# Designing a minibinder against Neiella phosphoglycolate phosphatase

The target is phosphoglycolate phosphatase from Neiella.

Target sequence: MHLVMFDVDGTLTRSCQYDQACYAATMKHITGLDVDTDWQNYTHVTDSAVTEEILSNNQLPLTLATEAECHFAIRLRTMQANDPSLFAPLTGAPVMLQQLKQAGIALAIATGCWRDSALIKLEHSGVVVDGIPMATASDAHSRQQIMQLAEKRAAQCYGINRFDSVIYIGDGSWDVRCSRELGYHFIGVGAETENLRSLGVCHTLEDYADPESLWSLLAEFGVHRHSLLA

Starting binder: MKKKKEKLEKLEKQIKQHKEKSSRHMRDLFELLEQLVEVLRKNPGKSPEQRKRDLKILKGYRKSMKKLRPSYREQILEFIDQMIEIMEED

This is the structural model for those sequences.
């Protein structure tokens, strides 16, 4: 059995810009600081790790991380209420995910975003994730830990001890590195796949508008539309 | 509809008064709540679908606000509950 594991921001939802803006405003409120939003400047590109690194580097109590998580979710809901059109999926993502579910493909979500905010973004972007095992920055600080937890939760959900392989679908250089460290296959998605290709990623798509493109890439890893699990 | 707008306008005034008297931490939360009331006031449940959407937004806010420290949340939850009550009116 193979596992197909998805990121959220830039992979299922068109959320990177408004997520960054929401995070900066949240941290300005919590800490008074204009925080650096160039994510590659942080040790782990997850909301929990970035927040803890900022608090530690500025000698602020780590207990503020819980407040930041809660404020971020509230601010994100306010942004959604003010401008619902900000919350959109990647083209074809809702239909693609439904097709994978209908084909009996084992699925998981592993995101550097906090759980409540991830669910807000998915819901208001029309991406239905009910019944899909999920691990988030609310569970762990490193992407490696989050990905491993998502795999463990999926193995329990599907009633197996381990997957034969894991295919991670993501958009960032940090996703490529973490996937390689875990021995996961990687499919890059998004408008800036040329950056991923420069890192040696050979399996990419811009979006999910043509479902046959994703199925063709998945087939290269042994994941087929007519799963033997059905 | 005109009744709901007037009730939301009165509630918006109360939220502004609490915001002006609040500490810096509470002021940001009241400012976010004020933005929500303005959205609801401008589009007060014109259709069953819109009312369902607005109630879903309010219930989501309520869920998120319940995770705040108890010292912050009591007044905010009271305002959200009043908004839900207004939006549930026929």

Every structure and every shift in binding described here is computed, not measured.

## 1. Tyr61Val

Does Tyr61Val hurt or help binding to the target?

It is predicted to hurt, so the starting binder remains the incumbent, the best design so far. In the binder's third helix, Tyr61 lies against target Ile74, Arg77 and Thr78 and hydrogen-bonds to the side chain and backbone of Thr78. Valine keeps the first two contacts but loses Thr78, while binder Ser64 loses its hydrogen bond to target Arg77. Tyrosine's reach and hydroxyl probably matter in this setting.

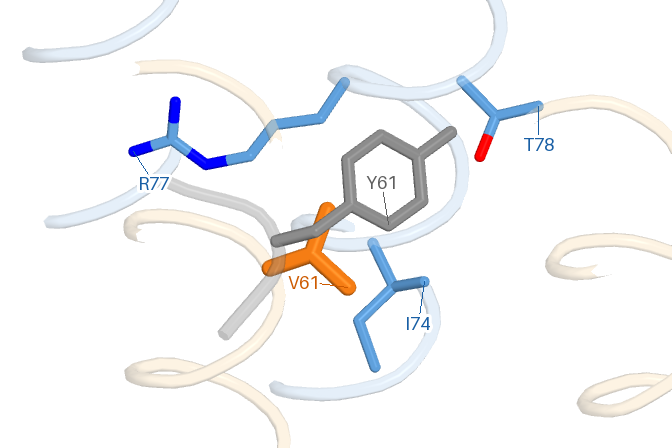
Tyr61Val, with the old side chain gray, the new one orange, and target Ile74, Arg77 and Thr78 blue. Each close-up shows one of several predicted models, with close polar atoms joined by dashes; a bond that most other predictions lack is treated as absent in the text.

## 2. Leu32Gln + Gln35Thr

Would you expect Leu32Gln + Gln35Thr to destabilise the complex?

Yes, it is predicted to be greatly destabilised. In the binder's second helix, Leu32 rests against target Arg75 and Thr78, while Gln35 touches Thr78 and hydrogen-bonds to target Asn82. The variant cannot be placed reliably, so its contacts are unknown. Making one side chain polar and shortening the other could each contribute.

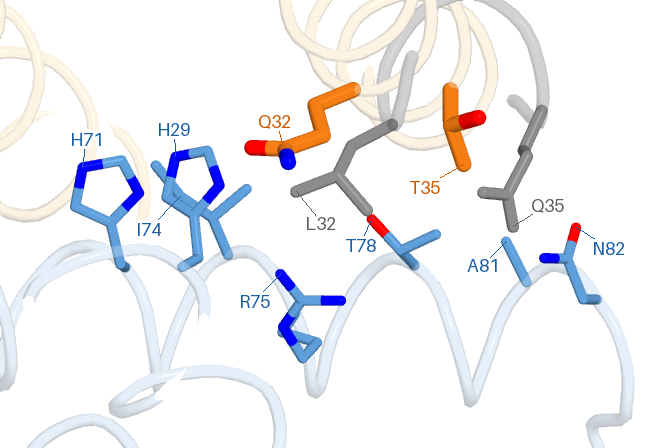
Leu32Gln + Gln35Thr, with target residues including Arg75, Thr78 and Asn82.

## 3. Pro70Ala

Could Pro70Ala give the binder a tighter hold?

No, the modelled hold is looser. Neither residue makes steady target contact from this spot in the fourth helix, yet the binder shifts. Its Arg53 gains contacts with target Asp116, Leu119 and Ile120, while its Asp28, Leu29 and Val39 lose their packing against target His29, His71 and Asn82, respectively. Proline's rigid backbone may help set the arrangement of the helices.

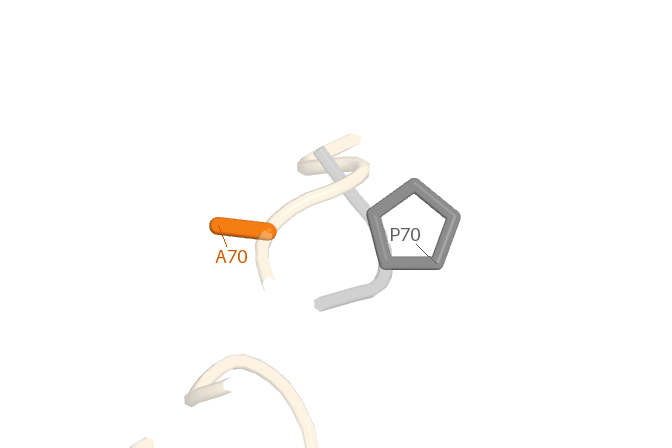
Pro70Ala, with the old binder laid onto the new pose and no target residue near enough to draw.

## 4. Arg27Ala + Arg41Ala + Ile57Thr

After Arg27Ala + Arg41Ala + Ile57Thr, does the binder bind more or less avidly?

Less avidly, the prediction suggests. Positions 27 and 41 in the second helix have no lasting target contact before or after. In the third helix, Ile57 grazes target Gln80 and Ala81, whereas threonine grazes target Arg77. Binder Lys67 even gains contact with target Cys70, so the contacts do not explain the decline.

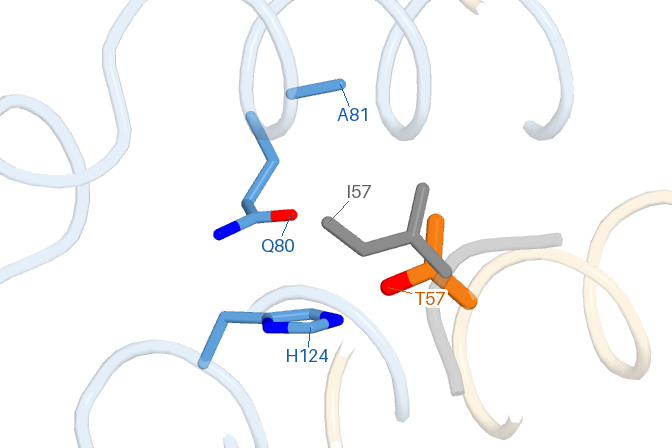
Ile57Thr, with target Gln80, Ala81 and His124.

## 5. Leu32Phe + Ser64Asp

Does Leu32Phe + Ser64Asp help binding or hurt it?

It hurts predicted binding badly and leaves the binder's placement uncertain. In the incumbent, Leu32 meets target Arg75 and Thr78, and Ser64 in the third helix touches target Ile74 and hydrogen-bonds to Arg77. A bulky ring might crowd the first site, and a charge might sit poorly beside the nonpolar Ile74, but the effects cannot be separated.

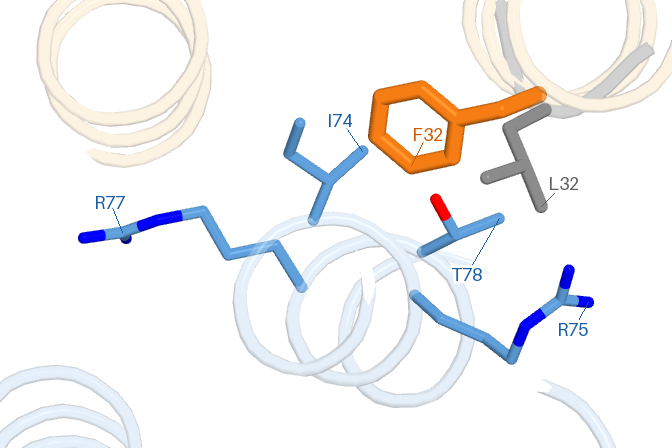
Leu32Phe, with the variant laid onto the earlier design's pose beside target Ile74, Arg75, Arg77 and Thr78.

## 6. Ser64Gly

Would Ser64Gly destabilise the complex?

Yes, severely in the prediction, with no dependable binding arrangement. Glycine removes the side chain that touches target Ile74 and hydrogen-bonds to target Arg77. It also tends to loosen helices, so the cost may come from both lost contact and a less stable third helix.

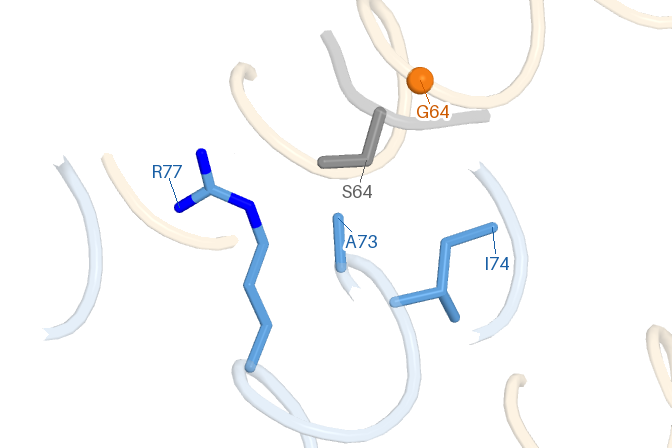
Ser64Gly, with target Ala73, Ile74 and Arg77.

## 7. His25Arg + Tyr61Val + Ser64Thr

Could His25Arg + Tyr61Val + Ser64Thr tighten the binder's hold?

Yes, the computed hold is tighter, and this design becomes the incumbent. In the second helix, His25 only brushes target His29, whereas the longer, positively charged arginine lies along target Ile30, Leu64 and Glu67 and forms a salt bridge with that glutamate. Thr64, a methyl group larger than serine, keeps target Ile74 and trades the Arg77 hydrogen bond for contact with target Cys70.

Val61 again keeps target Ile74 and Arg77 and gives up Thr78, which binder Leu36 now touches. Since Tyr61Val alone is unfavorable, one or both of its companions probably compensate.

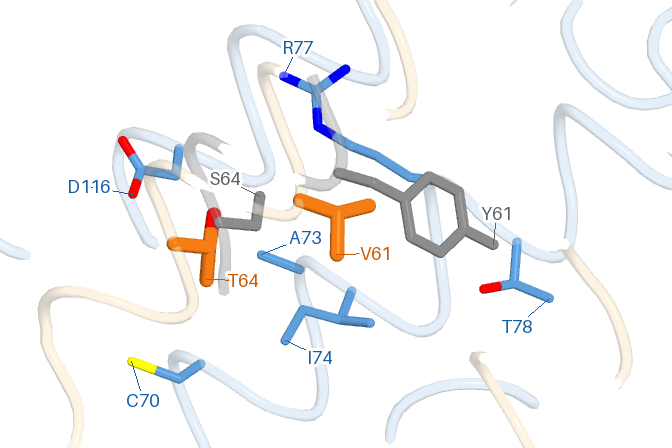
Tyr61Val + Ser64Thr, with target residues including Cys70, Ile74, Arg77 and Thr78.

## 8. Leu32Gln + Ile57Phe

After Leu32Gln + Ile57Phe, is binding more or less avid?

Apparently neither: predicted binding is about the same, and the incumbent stays. The binder shifts, and Gln32 exchanges leucine's contacts with target Ile74, Arg75 and Thr78 for packing against target His71 and a hydrogen bond to its backbone. Ile57 now touches target Arg77 and Ala81 in the incumbent, whereas Phe57 meets target Ala73, Arg77 and Ile120. Binder Asp54 gains a salt bridge to target Arg77, but binder Arg25 leaves target Ile30 and Leu64. Gains and losses may cancel.

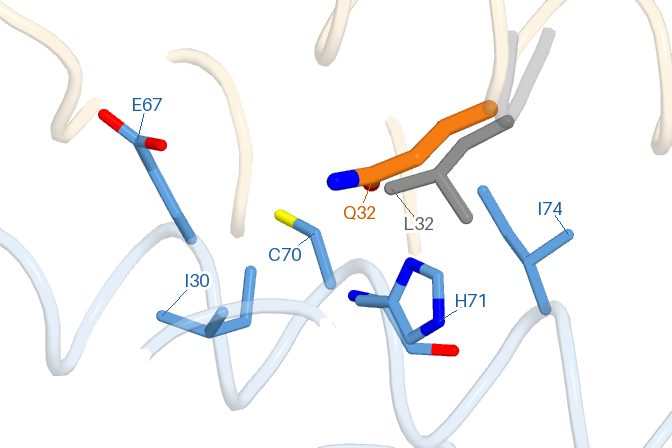
Leu32Gln, with the old binder laid onto the new pose near target residues including His71 and Ile74.

## 9. Pro44Val

Does Pro44Val hurt or help binding?

It helps, by prediction, and Val44 joins the incumbent. This binder loop position makes no steady target contact as either proline or valine, so the contacts offer no explanation.

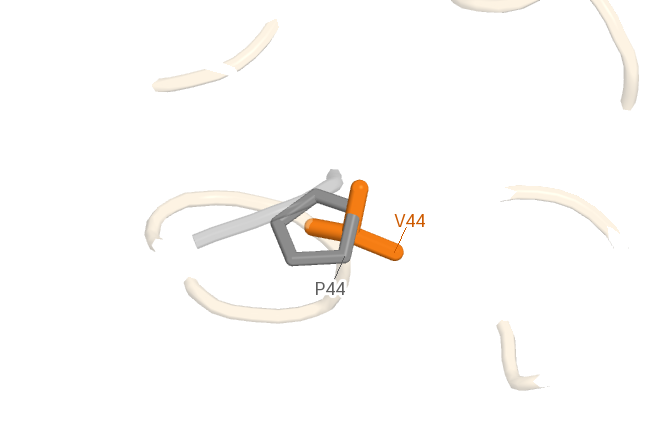
Pro44Val, with no target residue close enough to draw.

## 10. Leu29Met + Leu32Phe + Leu68Ile

Would you expect Leu29Met + Leu32Phe + Leu68Ile to destabilise the complex?

Yes, the modelled complex is far less stable, and its geometry is unreliable. In the incumbent, Leu29 in the second helix touches target His71, Leu32 covers target Ile74, Arg75 and Thr78, and Leu68 in a loop meets target Glu67 and Cys70. All the replacements are hydrophobic, which suggests that shape matters too. Phe32 also appears in design 5, making it a suspect, though it is not tested alone.

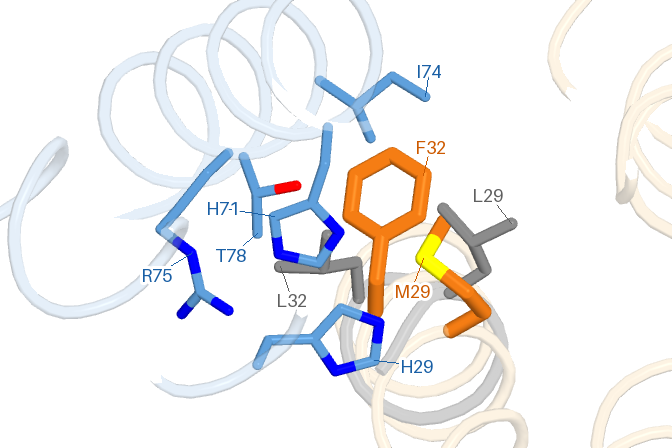
Leu29Met + Leu32Phe, with target residues including His71, Ile74, Arg75 and Thr78.

## 11. Leu36Asn + Tyr72Lys

Could Leu36Asn + Tyr72Lys give a tighter hold?

No, the predicted hold is much looser. In the second helix, Asn36 replaces leucine's packing against target Thr78 with a hydrogen bond. In the fourth, Tyr72 lies against target Glu67 and hydrogen-bonds to target His71, while lysine offers only a salt bridge to Glu67. Binder Arg25 also stops packing against that glutamate. The new polar bonds, which compete with water, probably fail to repay the lost packing.

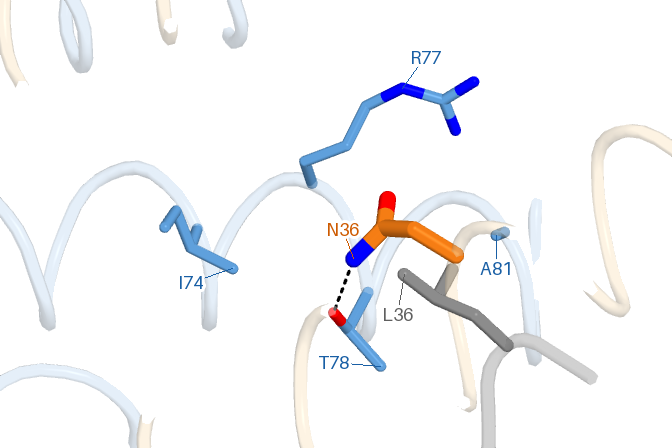
Leu36Asn, with target Ile74, Arg77, Thr78 and Ala81.

## 12. Leu40Met + Met65Leu

After Leu40Met + Met65Leu, does the binder bind more or less avidly?

More avidly, according to the prediction, and both changes enter the incumbent. Position 40 in the second helix has no steady target contact either way, and Leu65 in the third touches target Ile74 just as methionine does. The less flexible leucine might fit better, but the contacts do not reveal which change helps or why.

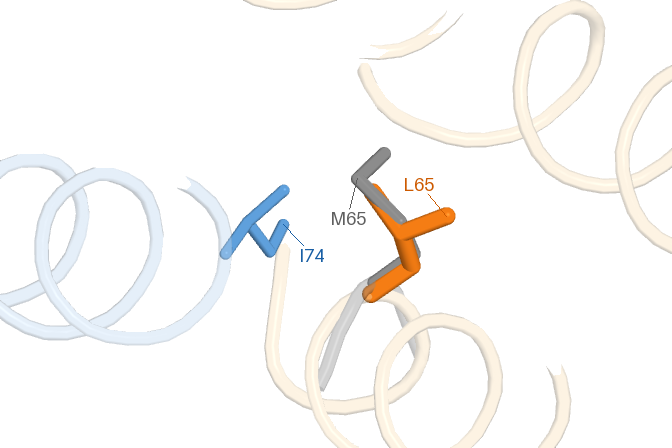
Met65Leu, with target Ile74.

## 13. Asp28Gln + Leu29Ile + Leu36Ala

Is binding helped or hurt by Asp28Gln + Leu29Ile + Leu36Ala?

Predicted binding is hurt greatly, and no trustworthy placement emerges. In the incumbent's second helix, Asp28 hydrogen-bonds to target His29 and His71 and forms a salt bridge with target Arg75, which neutral glutamine cannot do. Isoleucine reshapes the side chain facing target His71, and alanine shortens the one facing target Thr78. Any of these could contribute.

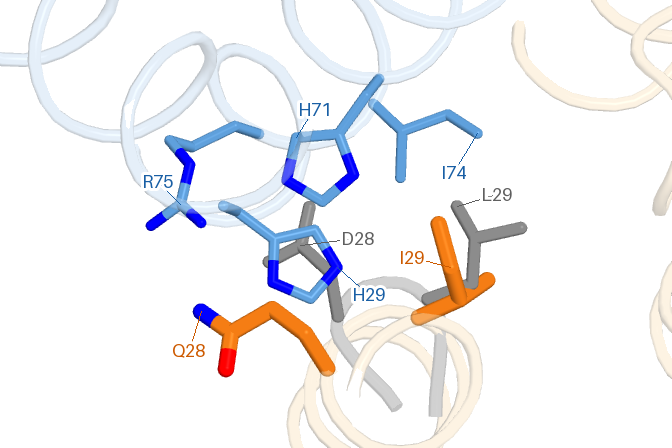
Asp28Gln + Leu29Ile, with target His29, His71, Ile74 and Arg75.

## 14. Leu36Tyr

Would Leu36Tyr make the complex less stable?

Yes, computed stability falls sharply. Leucine rests on target Thr78, whereas tyrosine lies against target Arg77. Binder Val61 loses its own contact with that arginine, and binder Ile57 loses target Ala81. The larger ring seems to disrupt its neighbours' packing.

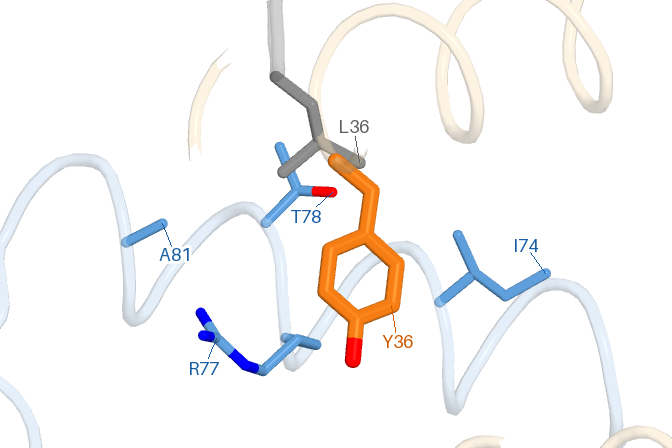
Leu36Tyr, with target Ile74, Arg77, Thr78 and Ala81.

## 15. Thr64Val + Leu68Pro

Could Thr64Val + Leu68Pro strengthen the hold on the target?

No, a far looser hold is predicted. Val64 keeps threonine's contacts with target Cys70 and Ile74 and adds Ala73. Pro68, however, loses leucine's contacts with target Glu67 and Cys70, and binder Lys67 also leaves Cys70. Proline, short and restrictive to the backbone, is the likelier cause, although losing threonine's hydroxyl may matter too.

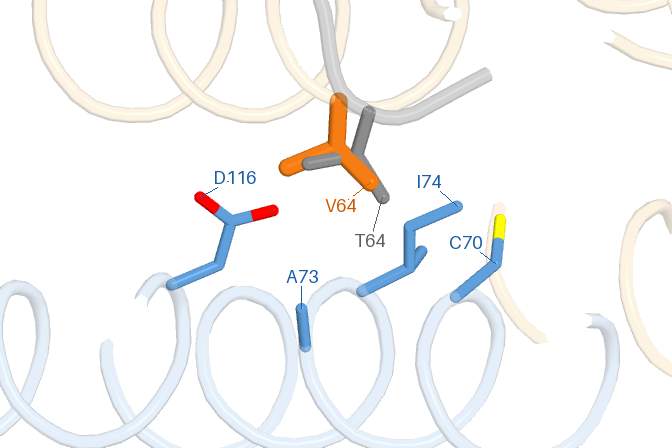
Thr64Val, with target Cys70, Ala73, Ile74 and Asp116.

## 16. Leu32Met + Ile57Met + Leu65Phe

After Leu32Met + Ile57Met + Leu65Phe, is binding more or less avid?

Much less avid, the prediction indicates. Met32 keeps leucine's contacts and adds target His71, and Phe65 still touches target Ile74. Met57 only skims target Arg77 and Ala81, where isoleucine sits against Ala81. Farther off, binder Arg24 loses target His29, and binder Arg25 loses target Ile30 and Leu64 while gaining a backbone hydrogen bond with His29. The longer or bulkier side chains may disturb the overall fit.

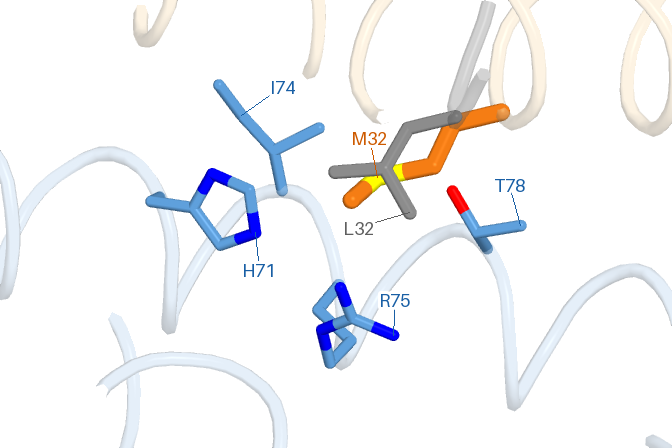
Leu32Met, with target His71, Ile74, Arg75 and Thr78.

## Which design comes out best?

Design 12 does, carrying His25Arg + Leu40Met + Pro44Val + Tyr61Val + Ser64Thr + Met65Leu. It is predicted to bind far better than the starting binder, and its interface is modelled with confidence.

Final binder: MKKKKEKLEKLEKQIKQHKEKSSRRMRDLFELLEQLVEVMRKNVGKSPEQRKRDLKILKGVRKTLKKLRPSYREQILEFIDQMIEIMEED

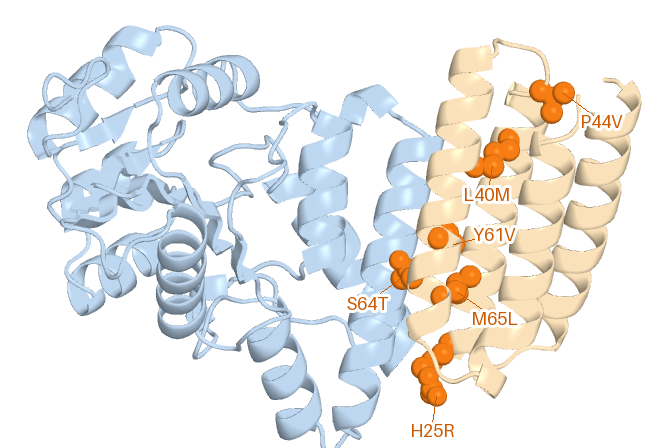
The final complex, with the target pale blue, the binder pale orange, and side chains that differ from the start as orange spheres.

## What does this target want from a binder?

The predictions favor mostly medium-sized aliphatic side chains along the target helix from Glu67 to Asn82. Binder leucines at 29, 32, 36, 65 and 68, with Val39, Ile57 and Val61, cover this stretch, centred on target Ile74 and Thr78. Valine at 61 is favored only in company with Arg25 and Thr64, and a small hydroxyl-bearing residue suits position 64.

Around that core, they favor complementary charges: binder Arg25, Asp28, Lys56 and Lys67 pair with target Glu67, Arg75, Glu123 and Asp116, respectively. Binder Gln35 and Tyr72 add hydrogen bonds to target Asn82 and His71. Binder positions without target contact also count, with valine preferred to proline at 44 and proline to alanine at 70.

The clearest things to avoid in the binder are glycine at 64 and tyrosine at 36, each predicted to be very costly alone. Phenylalanine at 32, proline at 68, asparagine or alanine at 36 and loss of the charge at 28 also look unfavorable, though that evidence comes only from combined changes.